Mutating a minibinder against holo-[acyl-carrier-protein] synthase

The target is holo-[acyl-carrier-protein] synthase.

Target sequence: MIVGIGVDTVDIERFDRHLQRTPALRDRLFYGDERELPIASLAARFAAKEALIKALGDSRGLGWHDMQVVRDADRAPSFVHTSALSHELRAVGADRVHLSMTHERTMAPAFVIVECTGPAPTDIPASAVSPDSTANGEHSVENSEPSVNSEPTANGDKQ

Starting binder sequence: MSKSKYRAEALPLGNNTYFVIILDKDGNLVATPRVKMKDGKYVSFSFEDVVIKVSPDDEVEVKDK

The predicted pose of the binder on its target:
């Protein structure tokens, strides 16, 4: 179930002029290695962040650094699931966010959909939908039995 | 006292929404509020001891209260 949609388009040259005129703006809007990207990519990521705010119903208590964009090995863009983003998604009844962004010549559009994949989580996990049984679920059906030595380590972030 | 403590610029985001960039007199970035014009005329809002007016064509004025 789609909970919200946001779209935004950024004029790359105008955005570049603002970044050049106000260098601190780059640090305000972007986090870590995002800051080093080419201007067209920065404009697209700003559009993505604005589209996300719109999809969440404007002014949801996300800071600019809570909306970090990454690309996977196939160059597909997505938002990092920070704890702040996860919190705001739950606040609007959503559990998933989708991002599409690009840039061409002068403009950088972005499109965001927030959705709930399990609107009635009575008997189906929100993260997975399988045929009426747990026969194929790898996450153990033992559920609540604590391991003798559970060390959650090295869950590295794929940025 | 015609010299304001703040300067401001605007970047349009579509749908009469603007990203406003507020700088102090030394050029340091202070705030980046989002504002939306109703009816496409202008929007005015308070920031500390100034009023900031954003007009169509991205024109921004800053006046002391």
């Amino acid at each position: 179930m789609i909970v919200g949609i946001g779209v935004d388009t950024v004029d790359i040259e105008r955005f570049d002029r603002h970044l050049q005129r106000t260098p601190a703006l780059r640090d305000r809007l972007f986090y870590g290695d995002e800051r080093e990207l080419p201007i067209a990519s920065l404009a697209a990521r700003f559009a993505a962040k604005e589209a996300l705010i719109k999809a969440l119903g404007d002014s949801r208590g996300l800071g600019w650094h809570d909306m970090q964009v990454v690309r996977d090995a196939d160059r597909a863009p997505s938002f990092v699931h920070t704890s702040a983003l996860s919190h705001e998604l739950r606040a609007v009844g959503a559990d998933r966010v989708h991002l599409s962004m690009t840039h061409e010549r002068t403009m950088a559009p972005a499109f965001v959909i927030v959705e709930c994949t399990g609107p009635a989580p009575t008997d189906i996990p929100a993260s997975a939908v399988s045929p009426d049984s747990t026969a194929n679920g790898e996450h153990s059906v033992e559920n609540s039995e604590p391991s003798v030595n559970s060390e959650p380590t090295a869950n590295g972030d794929k940025q | 006292m015609s010299k304001s403590k703040y300067r401001a610029e605007a970047l349009p985001l579509g749908n009469n929404t603007y990203f406003v960039i507020i700088l102090d007199k030394d050029g340091n970035l202070v705030a980046t509020p989002r504002v939306k014009m109703k009816d496409g005329k202008y929007v005015s809002f308070s920031f500390e001891d100034v009023v900031i007016k954003v007009s169509p064509d991205d024109e921004v004025e800053v006046k002391d209260k």

Every structure and every change in binding described here comes from prediction, not measurement.

Step 1 makes two mutations in the starting binder, our first baseline: Leu11Met and Thr32Pro. Leu11, on strand 1, rests against target Arg14, Phe15, His18 and Phe46, while loop residue Thr32 grazes target Leu25, Arg28 and Trp64. The modelled interface deteriorates sharply, and no reliable pose emerges. Methionine may fit the aromatic patch poorly, or proline may distort the loop; the two effects cannot be separated here.

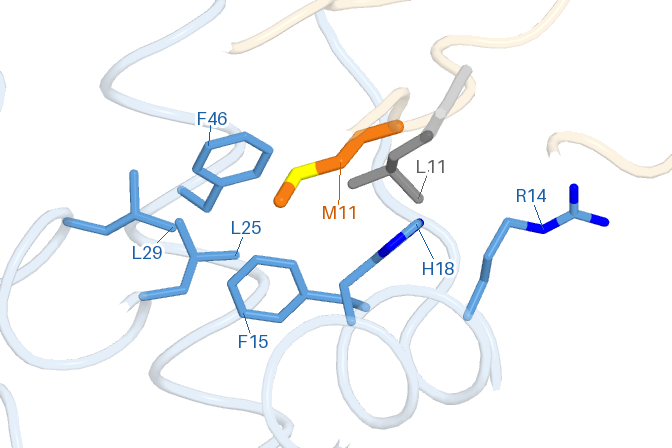
Leu11Met near target Arg14, Phe15, His18 and Phe46, with the old side chain gray, the new one orange and target residues blue, as in all close-ups. These views use one predicted model apiece and draw its polar contacts as dashes; only those that persist from model to model count as bonds in the text.

Step 2 tries Leu29Lys in a binder loop, where leucine lies against target Thr22, Ala24, Leu25 and Arg28. The modelled interface deteriorates greatly. The binder can no longer be placed with confidence, plausibly because lysine brings a positive charge to a largely nonpolar patch beside an arginine.

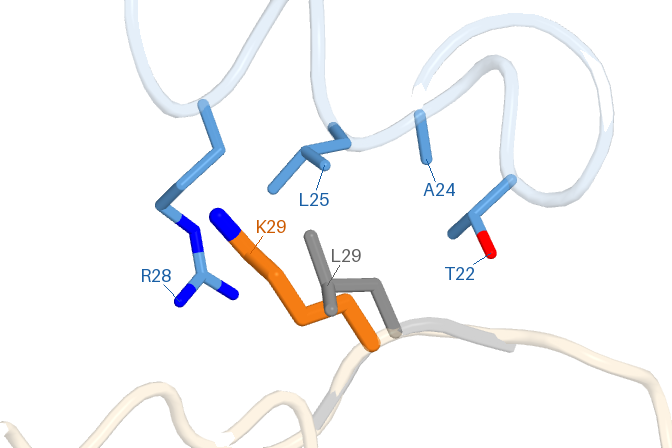
Leu29Lys, overlaid on the earlier pose, with target Thr22, Ala24, Leu25 and Arg28.

Step 3 pairs Leu13Thr on strand 1 with Phe19Leu on strand 2. Leu13 touches target Phe46 and Glu50, and its backbone hydrogen-bonds to target Lys54. Phe19 sits among target Leu25, Leu29, Phe46 and Trp64. The modelled interface improves, and both mutations enter the baseline.

Thr13 keeps the old contacts, and Leu19 keeps all but Leu25. In the shifted pose, binder Thr32 meets target Arg28 and binder Arg34 meets target Trp64, while binder Leu23 eases off target Thr22. Smaller side chains may let the binder settle better, though neither mutation can be credited alone.

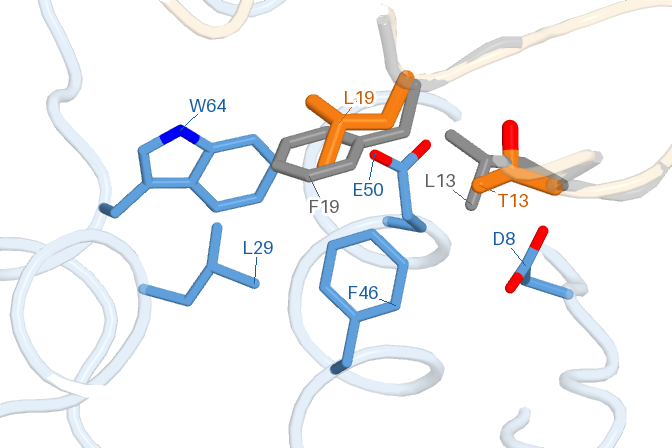
Phe19Leu and Leu13Thr, with the old binder overlaid on the new pose, near target Leu29, Phe46, Glu50 and Trp64.

Step 4 combines Leu19Met with Lys36Asp. Leu19 contacts target Leu29, Phe46 and Trp64, whereas Lys36, on strand 3, has no lasting partner. The result is a large deterioration of the modelled interface. Met19 trades target Trp64 for Leu25, and Asp36 forms a salt bridge with target Arg60 but lies near target Asp58. Strand 1 gains backbone hydrogen bonds, yet binder Leu11 loses most of its packing. That loss and the repulsion between aspartates may outweigh the gains.

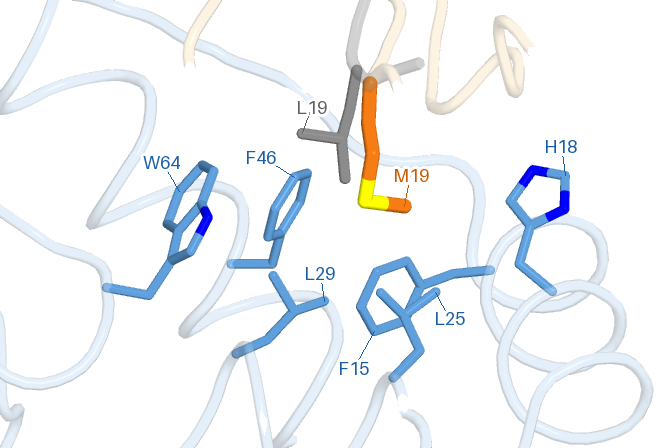
Leu19Met among target Leu25, Leu29, Phe46 and Trp64.

Step 5 introduces Glu48Leu and Asp49Glu at binder loop positions with no persistent target contact. The modelled interface deteriorates markedly. The pose moves and Leu48 reaches target Gly63, while Glu49 remains unengaged. These contacts do not explain the loss.

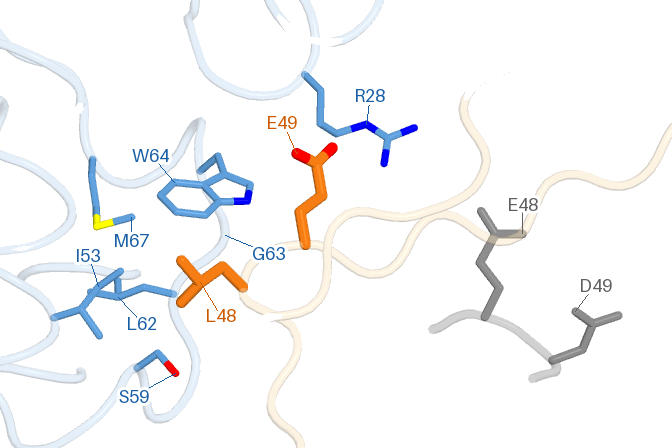
Glu48Leu and Asp49Glu, with the old binder overlaid on the new pose, alongside target Leu62, Gly63 and Trp64.

Step 6 alters strand 1 with Thr13Arg and Gly14Ser. Thr13 lies against target Phe46 and Glu50, its backbone bonded to Lys54, and Gly14 just brushes target Asp8 and Lys54. Here the modelled interface deteriorates severely. Arg13 forms salt bridges with target Asp8 and Glu50, and Ser14 hydrogen-bonds to Lys54, but binder Leu11, Leu19 and Leu29 each lose a packing partner. Accommodating the long arginine may pull the binder off its hydrophobic seat.

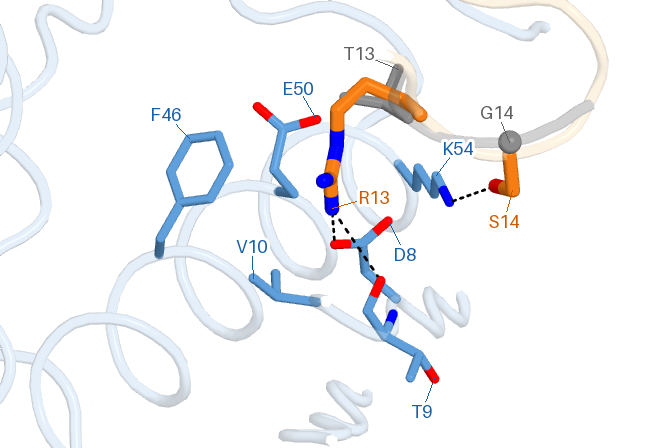
Thr13Arg and Gly14Ser, with the old binder overlaid on the new pose, near target Asp8, Phe46, Glu50 and Lys54.

Step 7 tests Leu29Met with Arg34Leu. Binder Leu29 covers target Thr22, Ala24, Leu25 and Arg28. Arg34, on strand 3, lies along target Glu50, Ile53 and Trp64 and forms a salt bridge with the glutamate. The modelled interface deteriorates greatly, leaving no trustworthy pose. Losing the salt bridge is a plausible cause, although the more flexible methionine may contribute.

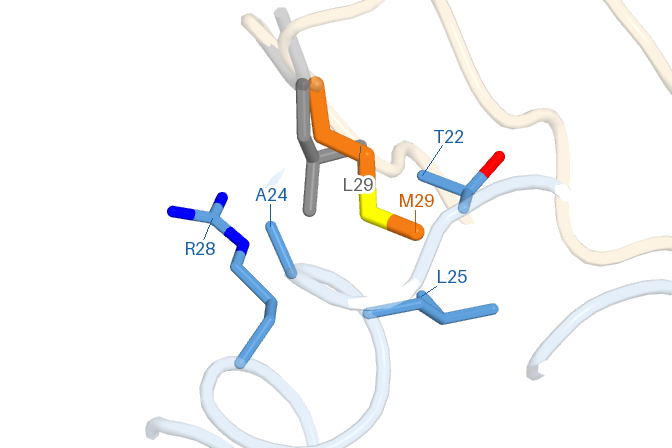
Leu29Met, overlaid on the earlier pose, with target Thr22, Ala24, Leu25 and Arg28.

Step 8 makes Arg34Gln alone, replacing that same partner of target Glu50, Ile53 and Trp64. The modelled interface deteriorates. Gln34 hydrogen-bonds to Glu50 and still touches Trp64, but the salt bridge and the Ile53 contact are gone. This single mutation suggests that a shorter, neutral side chain only partly substitutes for arginine's charge and reach.

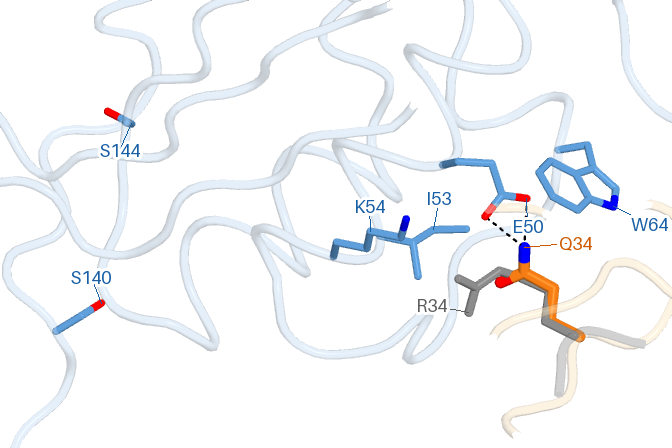
Arg34Gln with target Glu50, Ile53, Lys54 and Trp64.

Step 9 brings Leu23Thr on strand 2 and Ser46Lys on strand 4. Leu23 only skims target Thr22, and Ser46 has no regular target partner. The modelled interface is essentially unchanged, so the baseline stays as it is. Neither new side chain engages more than its predecessor, which probably explains the tolerance. Elsewhere, binder Ile21 gains contact with target Thr22, while binder Thr32 loses a hydrogen bond to target Trp64.

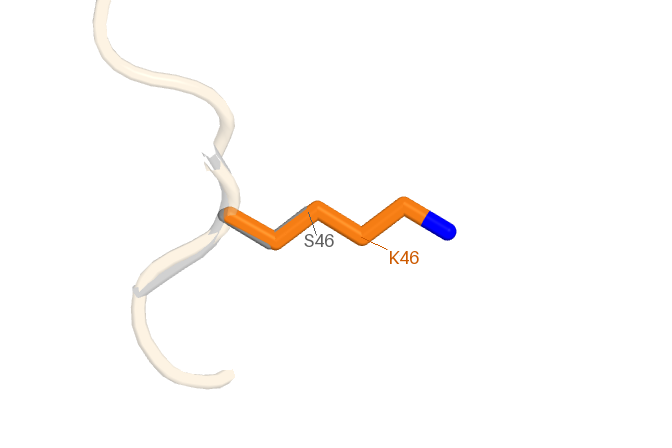
Ser46Lys, with the old binder overlaid on the new pose and no target residue near enough to draw.

Step 10 joins Gly14Ser to Ser55Tyr. Gly14 lightly touches target Asp8 and Lys54, and Ser55, on strand 5, makes no sustained contact. The modelled interface improves, and the pair is carried forward.

Ser14 now hydrogen-bonds to the backbone of target Val7 and, through both side chain and backbone, to Asp8 and Lys54. Binder Thr13 gives up its backbone bond to that lysine, and Tyr55 finds no partner. The small hydroxyl's polar network is the likelier source of the gain, though it is not isolated. It also points toward Arg13 as the trouble in step 6.

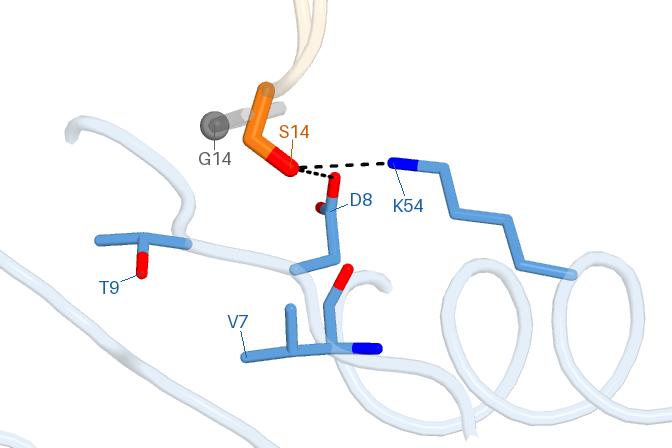
Gly14Ser with target Val7, Asp8, Thr9 and Lys54.

Step 11 is Leu23Val, at the position that grazes target Thr22. With this mutation the modelled interface improves, and Val23 joins the baseline. Valine itself still hardly touches Thr22, but in the adjusted pose binder Ile21 rests on that residue and binder Thr13 hydrogen-bonds to target Lys54. The benefit seems indirect, perhaps reflecting valine's compact, nonpolar shape and its preference for strands. The similarly shaped but polar threonine brought no gain in step 9, albeit in a different background.

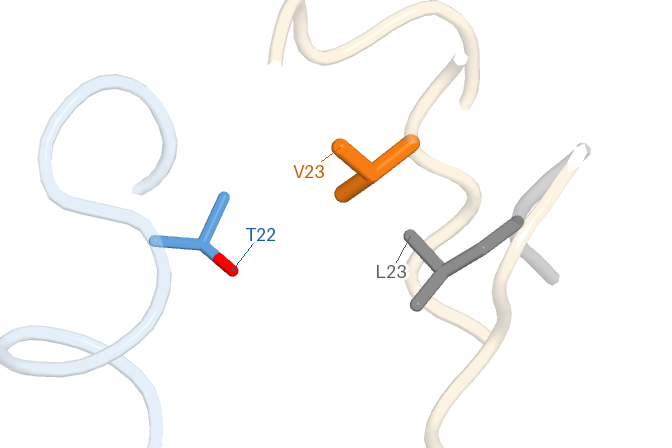
Leu23Val beside target Thr22.

Step 12 applies Thr32His and Ser46Ile. Thr32 hydrogen-bonds to target Arg28 and Trp64, while Ser46 remains out of steady contact. The modelled interface deteriorates steeply. His32 leans on Trp64 without either hydrogen bond, and binder Leu11, Thr13 and Leu19 each lose a contact. The ring may be too bulky for this spot, though Ile46 could share responsibility.

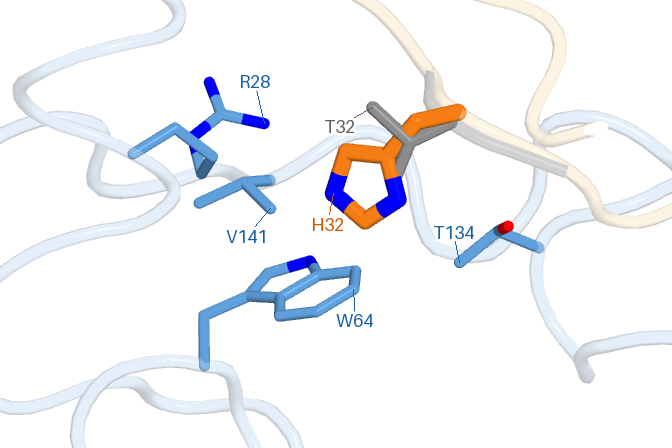
Thr32His, with the old binder overlaid on the new pose, near target Arg28 and Trp64.

Step 13 couples Leu19Ala with Arg34Tyr. Leu19 nestles against target Leu29, Phe46 and Trp64, and Arg34 pairs with target Glu50 while touching Ile53 and Trp64. A large deterioration of the modelled interface follows, with no dependable pose. Alanine probably leaves a hydrophobic gap, and tyrosine cannot supply the positive charge.

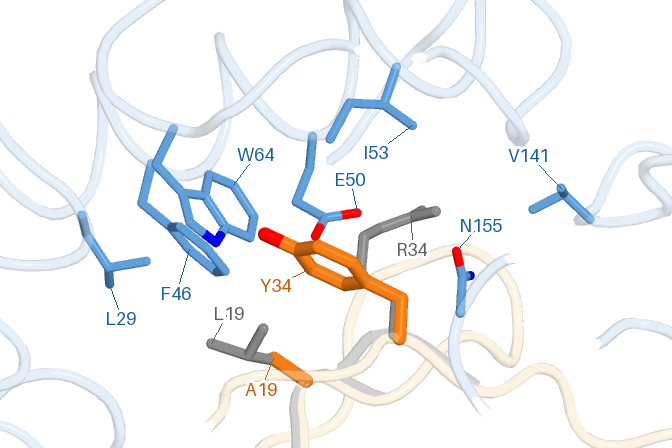
Arg34Tyr and Leu19Ala, overlaid on the earlier pose, with target Leu29, Phe46, Glu50, Ile53 and Trp64.

Step 14 makes Ser44Asp on strand 4 and Asp58Ala on strand 6. Ser44 has no stable partner, whereas binder Asp58 forms a salt bridge with target Arg14. The modelled interface improves, and this design becomes the baseline.

Asp44 stays unengaged, and Ala58 scarcely reaches Arg14. As the pose adjusts, binder Lys36 forms a salt bridge with the target's own Asp58, and binder Thr32 settles against target Arg28. Releasing one salt bridge may allow a better fit elsewhere, but either mutation could drive the shift.

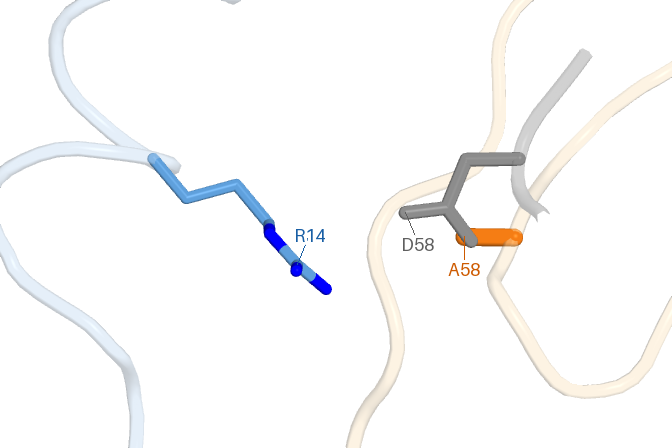
Asp58Ala beside target Arg14.

Step 15 tries Phe45Val on strand 4 with Asp49Glu in the nearby loop. Neither original residue holds a consistent target contact. The modelled interface deteriorates substantially. Val45 brushes target Arg60, Glu49 has no partner, and binder Thr13 loses its hydrogen bond to target Lys54. This hardly explains so large an effect. Phe45 may support the binder's fold, or Asp49, also replaced in step 5, may shape its loop.

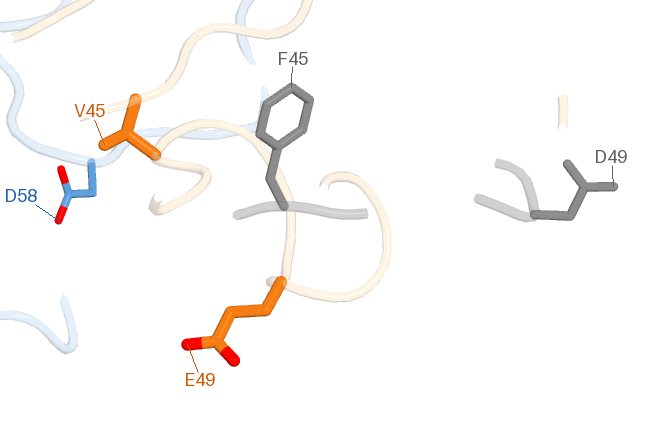
Asp49Glu and Phe45Val, with the old binder overlaid on the new pose, shown with target Asp58.

Step 16 combines Thr32Asn and Arg34Tyr. Thr32 hydrogen-bonds to target Arg28 and Trp64. Arg34 now forms salt bridges with target Glu50 and Asp58 and touches Ile53 and Trp64, despite lying near the positive Lys54. The modelled interface deteriorates sharply. Asn32 keeps only the bond to Arg28. Tyr34 preserves the packing and hydrogen-bonds to Glu50, but the salt bridges vanish and strand 1 loses contacts. As in step 8, the missing charge is a likely factor, though Asn32 may add to the loss.

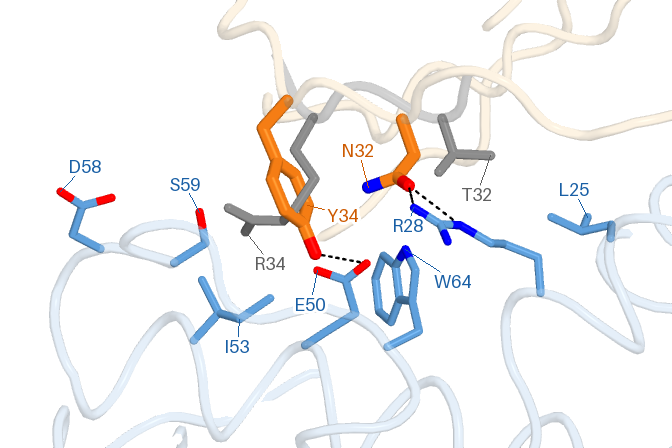
Arg34Tyr and Thr32Asn with target Arg28, Glu50, Ile53, Asp58 and Trp64.

Step 17 introduces Ser14Tyr and Ile21Gln. Ser14 bonds to target Val7, Asp8 and Lys54, and Ile21, on strand 2, rests on target His18, Thr22 and Leu25. The modelled interface deteriorates greatly, and the binder's placement becomes uncertain. Tyrosine may crowd the serine's site, while glutamine puts a polar amide where a nonpolar side chain fitted.

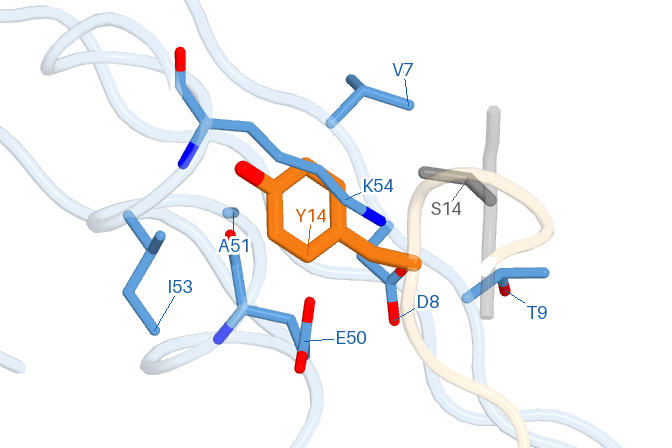
Ser14Tyr, overlaid on the earlier pose, near target Val7, Asp8, Glu50 and Lys54.

The best design is the baseline from step 14, with a modelled interface greatly improved over the start. It carries Leu13Thr, Gly14Ser, Phe19Leu, Leu23Val, Ser44Asp, Ser55Tyr and Asp58Ala.

Final binder sequence: MSKSKYRAEALPTSNNTYLVIIVDKDGNLVATPRVKMKDGKYVDFSFEDVVIKVYPDAEVEVKDK

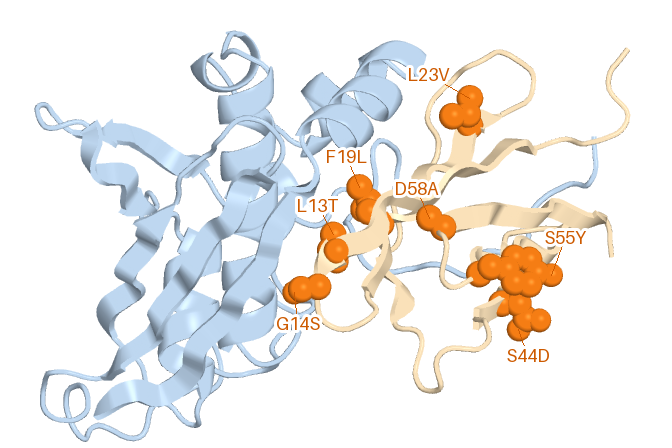
The final complex, with the target pale blue, the binder pale orange and side chains that differ from the start as orange spheres.

Against this target, the predictions favor a binder that lays medium-sized aliphatic side chains across the helices. Binder Leu11 covers target Phe15, His18 and Phe46; binder Leu19 meets target Leu29, Phe46 and Trp64; and binder Ile21 and Leu29 cover target Thr22 and Leu25. A compact valine suits binder position 23 at the edge.

Around that core, they favor small hydroxyl side chains and well-placed charges. Binder Thr13 and Ser14 bond to target Lys54, with the serine also reaching Val7 and Asp8, and binder Thr32 bonds to target Arg28 and Trp64. Binder Arg34 pairs with target Glu50 and, together with binder Lys36, with target Asp58. Binder Glu9 engages target His18 and Arg21, though no step tests it, while the salt bridge from binder position 58 appears dispensable.

The clearest things to avoid in the binder are lysine at position 29 and the loss of arginine at 34. With less certainty, because the mutations come in pairs, the predictions also disfavor bulky replacements at 13, 14 and 32, methionine for the interface leucines, alanine at 19, a polar residue at 21, an acid at 36, and changes to Phe45 or Asp49. Across these models, new polar contacts do not appear to repay the loss of hydrophobic packing.